Researcher: The target is a sulfatase N-terminal domain-containing protein from Helicobacter equorum: MLKAKKPTFIMMLTISNHPPFATPKSFKTPEYALDSVMPLFTSKDPQRVRLATEAFTYASDAFGNFVSAIRHNPMLKDNVIIGASGDHLCRDMKQGANIALDHSVPFYLYIPTAIAKDLNFNPDTLGSHKDIFPTLYALSLQEYNFLSLGGRNLFDTNAKDTYTFAYNEAVWIDKDGIYPLGLDTGFTYITKNGIITPQESFIIPESKKQFIQNYIKLSWWQINYRIYGENTQK

The starting design is an 81-residue minibinder: MKLDYKVKNFFELVENLNEILKKAGIDSEQTELGSDQKVLKAKKGFLMILIFKDKETGKKNIIIIEFDEKTGEYEVVDVIK

Predicted structure:
Amino acid sequence: MLKAKKPTFIMMLTISNHPPFATPKSFKTPEYALDSVMPLFTSKDPQRVRLATEAFTYASDAFGNFVSAIRHNPMLKDNVIIGASGDHLCRDMKQGANIALDHSVPFYLYIPTAIAKDLNFNPDTLGSHKDIFPTLYALSLQEYNFLSLGGRNLFDTNAKDTYTFAYNEAVWIDKDGIYPLGLDTGFTYITKNGIITPQESFIIPESKKQFIQNYIKLSWWQINYRIYGENTQK
Amino acid sequence: MKLDYKVKNFFELVENLNEILKKAGIDSEQTELGSDQKVLKAKKGFLMILIFKDKETGKKNIIIIEFDEKTGEYEVVDVIK
């Protein structure tokens, strides 16, 4: 990477923070009270909870050290953009109190100061995984058009409301509410410091359910083409 | 049958799906988009073969939409009733 003379994109997938939760034997986990963590998990096995907690700590520490190494490198600190996100909540953890939080993952951005100073960011804006690449391209590319499946640049303060939504396999969230998929009850919400909190319940209109289902069904069409369609040419 | 119906992006395709059905002579309240998906390579990109099933009769109606990889646009290119 340090010897690259052209723009470079690197994508990495980590594996330690997944069952069986393996970490290097040399990693020293900071002290924590297992009793304070146990209530957050569905498992009653202290060893499983300990392994999952230590794997999360290891992955987080490794990511922090990586970002720190870049920030302290004069050759990289002004030339690298880093985006990092989880894929889903740990399946061993309890859910139910806040459906939006239960399906939220962090999205961390490291952005060189020269770029970041000119950005306007609304920490209460809606976003999900579909918005990661449009955002990274807007920060790093100037003359490239990107076609996305309804994703947007999260720093675009002029984005249409119709493009300002978030979803995964279990929930859809837009300006009008939180819509659990396959259920009849949605919620209004407030957003504070990027945290979405459900408020009043309402009955989801059938037209809204149909729109969401059609979006998801049709988006799988484009994904299936990208994965399998080019292979059928042969 | 050909509709001369084009939309500028994927979200507009989903948003206007009921209008496309109406122009094709298909009652959108009596039909439901199926879960089956077909992928076909086309000259401009790919074809989406959308199968709609009548809720009462089970009759299938098909709308074929071409995605243009250069423009990002979707065009209805056939209707099979």

How does it sit?

Modeller: Every structure and effect on binding here comes from computation, not experiment. The binder lies along a helical stretch of the target. On its first helix, Phe10 meets target Tyr215, Leu218, Ser219 and Gln222, while Phe11 nestles among target Thr162, Tyr163, Phe165, Phe211 and Tyr215. From its strands, Leu33 and Leu50 cover target Leu218, and Val39 rests on target Trp221 and Tyr225. Throughout, residues numbered above 81 are the target's, and the others we discuss are the binder's.

Researcher: The first trial changes phenylalanine 11 to glutamate and leucine 33 to lysine. Does it lose affinity?

Modeller: Yes, the predicted loss is large, and no reliable pose emerges. Both substitutions put charges where hydrophobic side chains meet the target, which is probably costly. The start remains our working design.

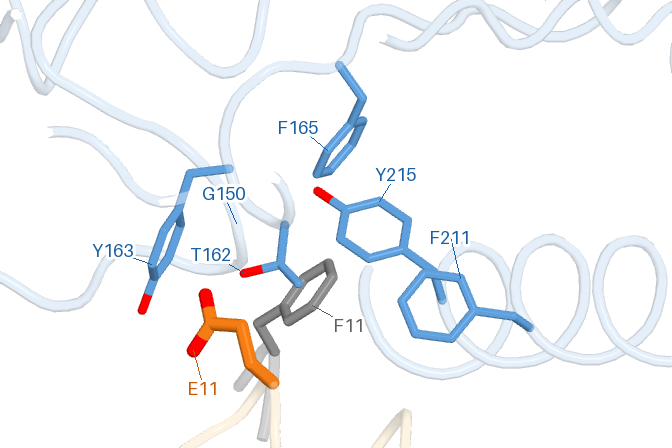
Phenylalanine 11 to glutamate near target Phe165, Phe211 and Tyr215, with the old side chain gray, the new one orange and target residues blue. The close-ups each come from a single predicted structure, whose polar contacts are dashed; the description keeps to bonds found in a majority of the models.

Researcher: With phenylalanine 10 to tyrosine, lysine 41 to histidine and glycine 45 to valine, is binding tighter or looser?

Modeller: Looser, by prediction, so none is kept. The added hydroxyl may fit poorly near target Leu218, and Lys41's contact with target Gln233 may suffer, but the pose is too uncertain to tell.

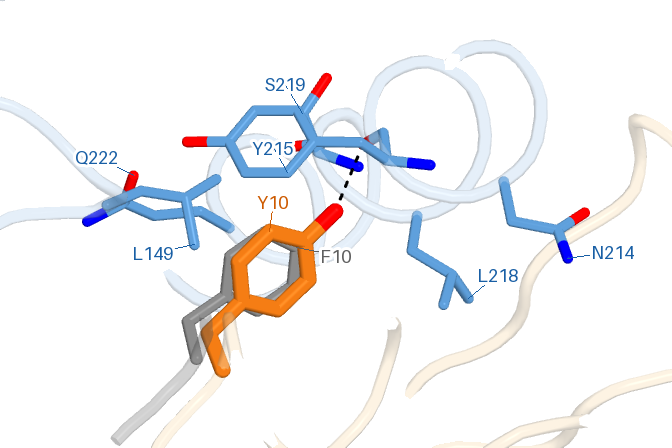
Phenylalanine 10 to tyrosine near target Tyr215, Leu218 and Gln222.

Researcher: Tell me whether phenylalanine 11 to leucine, glutamate 15 to proline and lysine 38 to glutamine make it bind more tightly or more loosely.

Modeller: Far more loosely in the model, and all are dropped. The binder cannot be placed reliably. Leucine may underfill the target's aromatic pocket, and proline, lacking a backbone amide hydrogen, may disrupt the first helix.

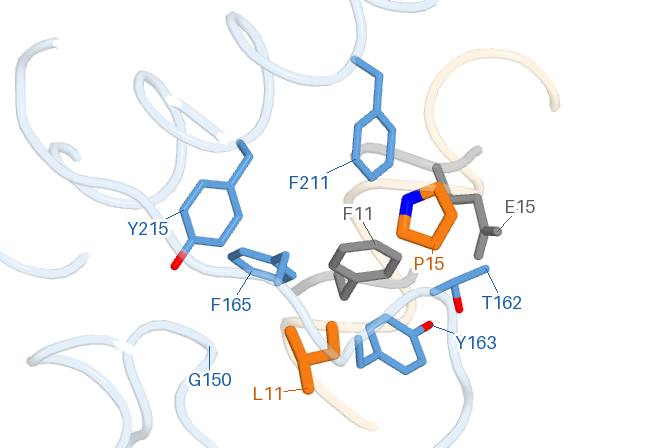
Phenylalanine 11 to leucine and glutamate 15 to proline near target Thr162, Phe165 and Phe211.

Researcher: What do phenylalanine 46 to methionine and glycine 72 to phenylalanine do to binding?

Modeller: They strengthen predicted binding, and both enter the working design. On the fourth strand, Phe46 lies against target Tyr225, whereas flexible Met46 also reaches Trp221 and Gln222. On the sixth, Gly72 only grazes target Leu147, while Phe72 covers Asn145, Phe146 and Leu147. Either could supply the gain.

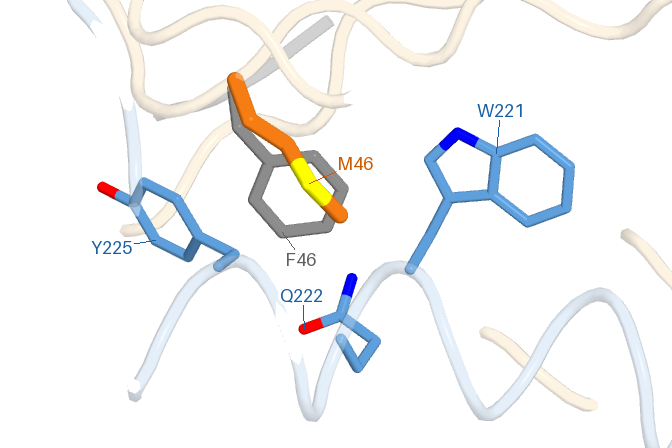
Phenylalanine 46 to methionine near target Trp221, Gln222 and Tyr225.

Researcher: How do phenylalanine 10 to leucine, glutamine 37 to valine and isoleucine 49 to asparagine change affinity?

Modeller: They are predicted to raise it, and all carry forward. Leu10 retains target Tyr215, Leu218 and Ser219 but releases Leu149. Loop residue Val37 trades target Trp220 for Leu218 while keeping Trp221, and Asn49 makes no lasting contact. The pose shifts, adding hydrogen bonds from the binder's backbone to target Lys217 and Glu230, so the benefit may lie in the overall seating.

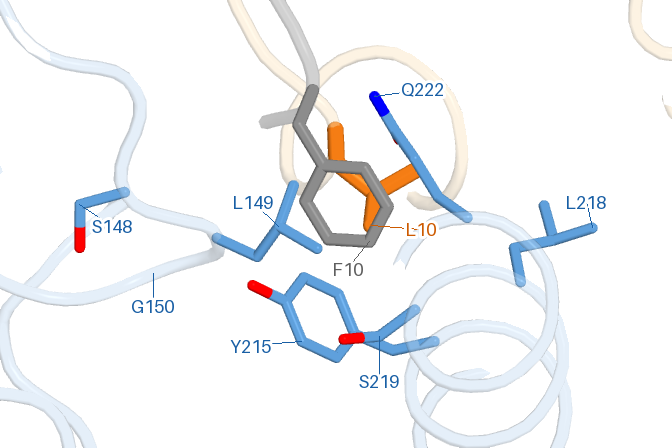
Phenylalanine 10 to leucine near target Leu149, Tyr215, Leu218 and Ser219.

Researcher: Is affinity lost with glutamine 30 to asparagine and valine 37 back to glutamine?

Modeller: No, predicted affinity rises, and the working design takes both. Gln37 gives up target Leu218 but stays against Trp221, and its amide hydrogen-bonds to Asn224, which valine's side chain cannot do. That is a plausible cause, since position 30 has no stable contact before or after, though the two are not separated.

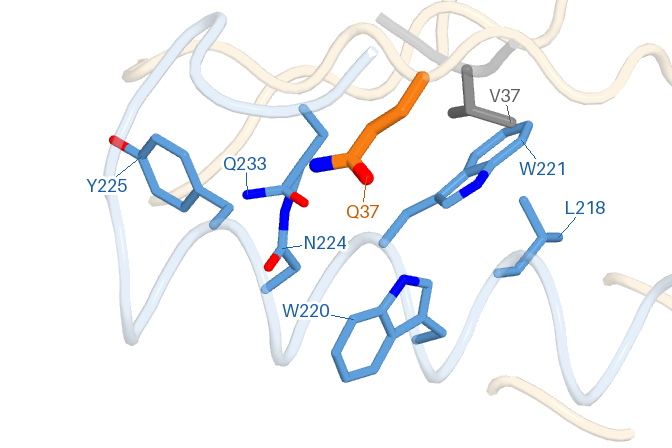
Valine 37 to glutamine near target Leu218, Trp221 and Asn224.

Researcher: Next come leucine 40 to methionine, methionine 48 to tryptophan and phenylalanine 72 to asparagine. Tighter or looser than the working design?

Modeller: Much looser, as computed, so they are discarded. Met40 loses the contact with target Glu230, and Asn72 exchanges packing on Leu147 and Ser148 for a hydrogen bond to Phe146's backbone. Trp48 adds target Trp221, but binder Leu50 comes off Leu218, suggesting that the bulky ring crowds its neighbour.

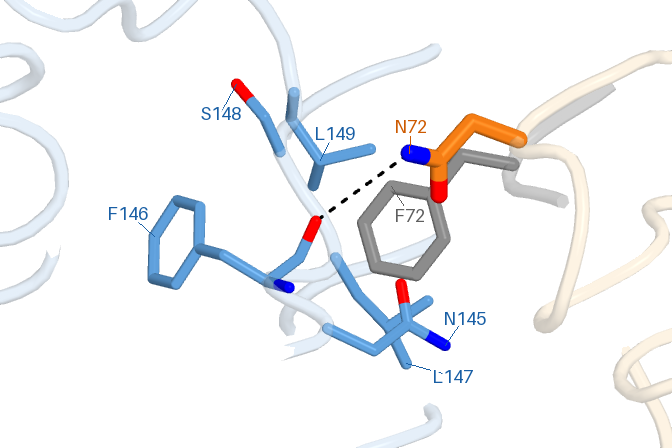
Phenylalanine 72 to asparagine near target Phe146, Leu147 and Ser148.

Researcher: With glutamate 12 to alanine and phenylalanine 72 to arginine, does it bind more tightly or more loosely?

Modeller: More loosely, the prediction says, and neither stays. Ala12 loses only a glancing touch on target Thr162. Arg72 lies along target Phe146 and Leu147 and hydrogen-bonds to the former's backbone, which may not repay partly burying a charge.

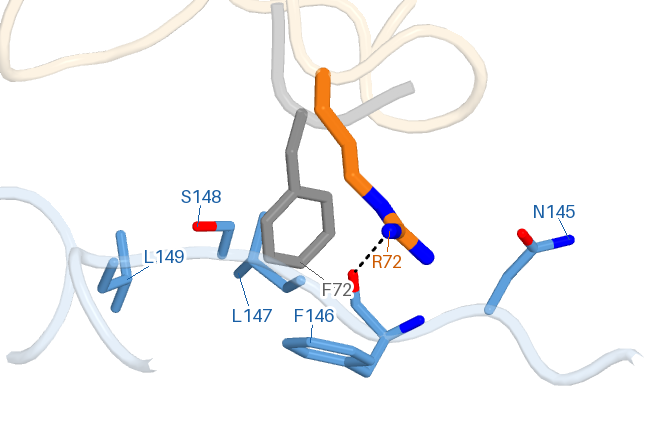
Phenylalanine 72 to arginine near target Phe146 and Leu147.

Researcher: What do lysine 70 to arginine and threonine 71 to arginine do?

Modeller: They weaken modelled binding and are left out. Neither loop position holds the target before or after, so the contacts don't explain it.

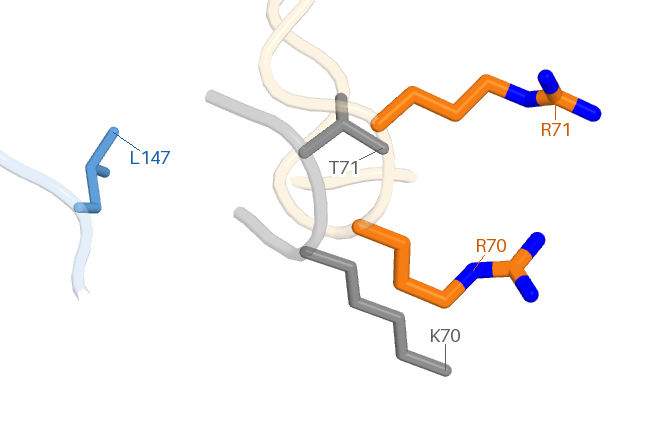
Lysine 70 to arginine and threonine 71 to arginine, with target Leu147.

Researcher: How do lysine 38 to glycine and phenylalanine 72 to glycine change affinity?

Modeller: They leave predicted affinity about the same, and the working design stands. Position 38 is marginal either way, while Gly72 gives up the packing on target Leu147 and Ser148. The ring therefore looks dispensable, unless Gly38 compensates, and its removal alone is unlikely to explain the asparagine and arginine trials.

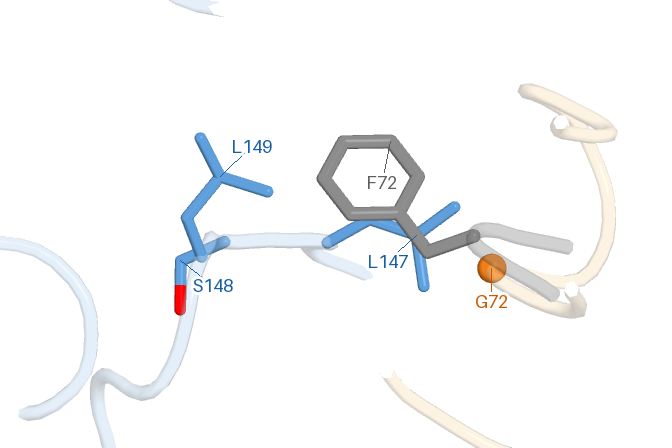
Phenylalanine 72 to glycine near target Leu147, Ser148 and Leu149.

Researcher: Do phenylalanine 11 to tyrosine and glycine 34 to aspartate cost affinity?

Modeller: No, it is expected to hold about level, though neither is adopted. Tyr11 keeps target Thr162, Phe165, Phe211 and Tyr215, suggesting that this pocket accepts either aromatic ring. Asp34, like glycine, just brushes target Lys217 and Trp221.

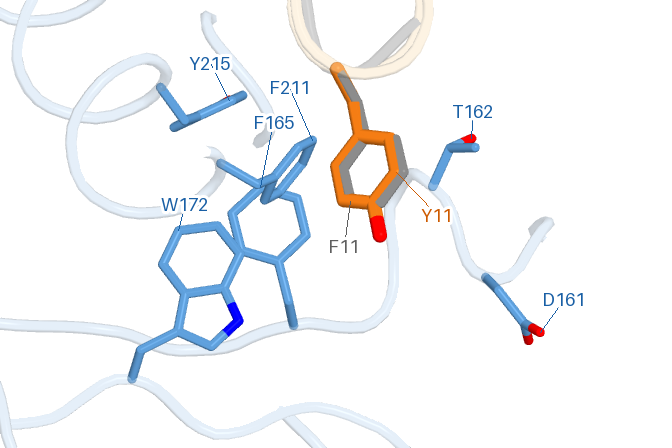
Phenylalanine 11 to tyrosine near target Thr162, Phe165, Phe211 and Tyr215.

Researcher: Take phenylalanine 11 to glycine, leucine 50 to lysine and glutamate 69 to tyrosine. Tighter or looser?

Modeller: Far looser by prediction, with no dependable pose, so nothing carries over. Glycine removes the pocket-filling ring, lysine puts a charge at the position covering target Leu218, and tyrosine cannot keep Glu69's salt bridge with target Arg226. Any of these could hurt.

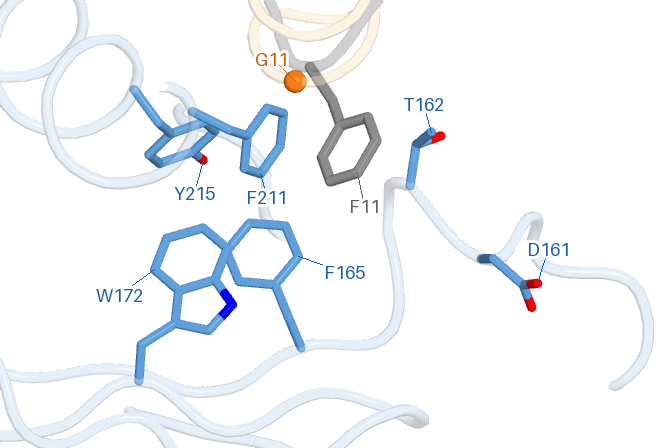
Phenylalanine 11 to glycine near target Phe165, Phe211 and Tyr215.

Researcher: Tell me whether leucine 10 to valine with phenylalanine 67 to tyrosine binds more tightly or more loosely.

Modeller: Much more loosely in the model, and both are dropped. The shorter Val10 keeps target Tyr215 and Leu218 but loses Ser219, and its branching next to the backbone suits helices less well. Tyr67, on the fifth strand, settles on target Leu147, whereas Phe67 skims Leu149 and Gln222. Binder Met46 and Met48 also lose contacts, so either substitution may disturb the wider fit.

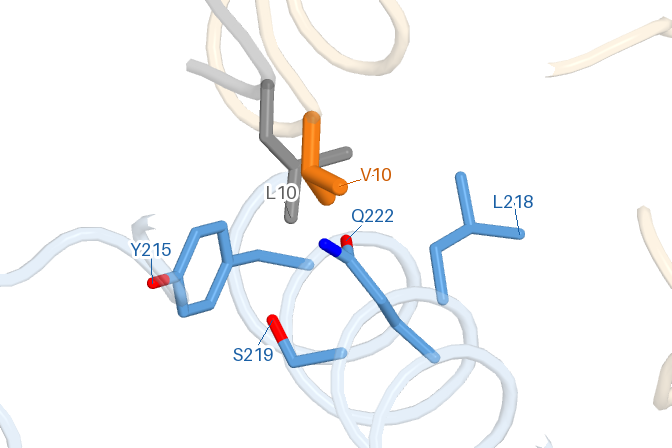
Leucine 10 to valine near target Tyr215, Leu218 and Ser219.

Researcher: What do asparagine 9 to glutamine and valine 39 to phenylalanine do to binding?

Modeller: They are predicted to weaken it greatly, and neither is retained. Gln9 hydrogen-bonds to the backbone of target Gly151 instead of to Tyr163. Phe39 adds target Asn224 and Gly229 to Trp221 and Tyr225, but the binder shifts, pulling Leu10 off Tyr215, Leu33 off Trp221 and Met46 off Gln222. The larger side chains seem to gain peripheral contacts at the expense of central ones.

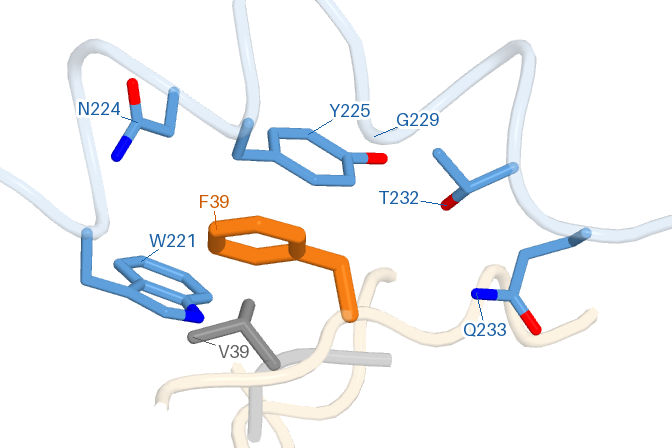
Valine 39 to phenylalanine near target Trp221, Asn224, Tyr225 and Gly229.

Researcher: How do aspartate 36 to isoleucine and leucine 50 to tryptophan change affinity?

Modeller: They lower computed affinity sharply, leaving the working design unchanged. Ile36 rests on target Leu218 and Trp221, where Asp36 hardly reaches, and Trp50 still meets Leu218. However, binder Leu33 and Gln37 lose their packing on Trp221, and Leu17 leaves Asn214. The added bulk probably displaces these neighbours.

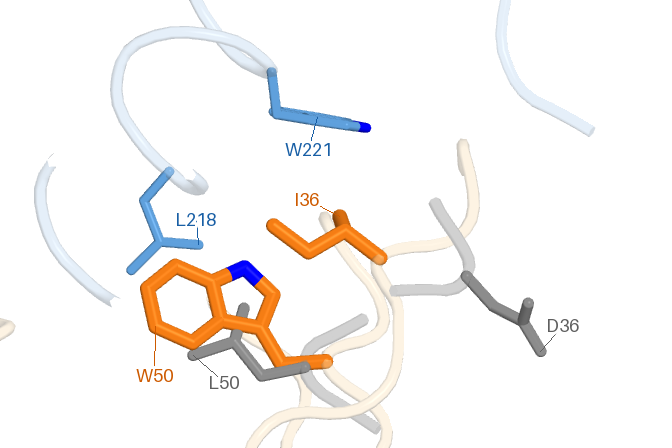
Aspartate 36 to isoleucine and leucine 50 to tryptophan near target Leu218 and Trp221, with the old binder overlaid on the new pose.

Researcher: Is affinity lost with leucine 10 to isoleucine and leucine 33 to glutamate?

Modeller: Yes, a large loss is predicted, without a trustworthy pose, and neither is kept. Leu33 lies against target Asn214, Leu218 and Trp221, a largely hydrophobic patch likely to disfavor a carboxylate. Isoleucine, branched like valine, may also contribute.

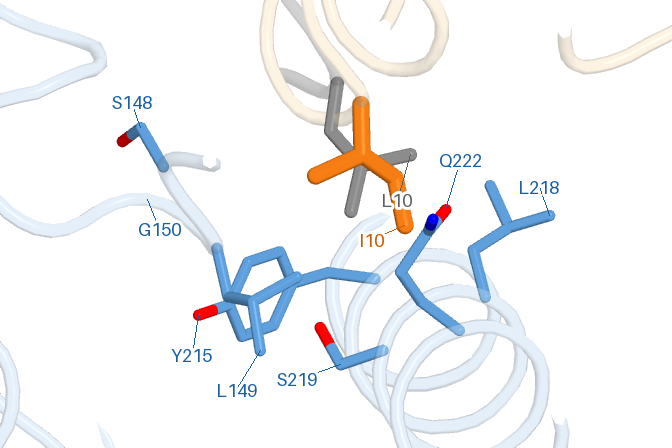
Leucine 10 to isoleucine near target Tyr215, Leu218 and Ser219.

Researcher: Which design comes out best?

Modeller: The working design from the sixth trial: MKLDYKVKNLFELVENLNEILKKAGIDSENTELGSDQKVLKAKKGMLMNLIFKDKETGKKNIIIIEFDEKTFEYEVVDVIK

It differs from the start by phenylalanine 10 to leucine, glutamine 30 to asparagine, phenylalanine 46 to methionine, isoleucine 49 to asparagine and glycine 72 to phenylalanine. It is predicted to bind far better, with a confidently modelled interface.

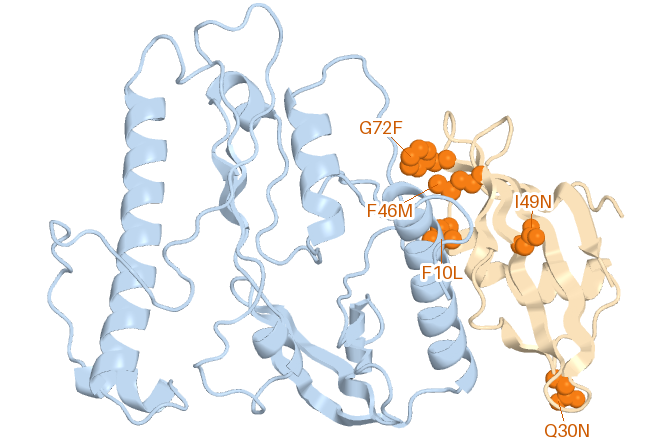
The final complex, with the target pale blue, the binder pale orange and side chains that differ from the start as orange spheres.

Researcher: What does this target want from a binder?

Modeller: Since the substitutions come in groups, individual preferences are inferences. The predictions favor an aromatic ring at binder position 11, against target Phe165, Phe211 and Tyr215. Around target Leu218, Trp221 and Tyr225 they favor moderately sized hydrophobic side chains: leucine at 10, 33 and 50, valine at 39, and methionine at 46 and 48. Polar partners border that core, with binder Asn9, Gln37, Glu69 and Tyr74 meeting target Tyr163, Asn224, Arg226 and Gln222 respectively. At 72, designs with phenylalanine or glycine fare better than those with asparagine or arginine.

The predictions argue against charges at 11, 33 or 50, losing the ring at 11, proline in the first helix, valine or isoleucine at 10, and large aromatics at 39, 48 or 50. They favor preserving the central fit over adding contacts that disturb it.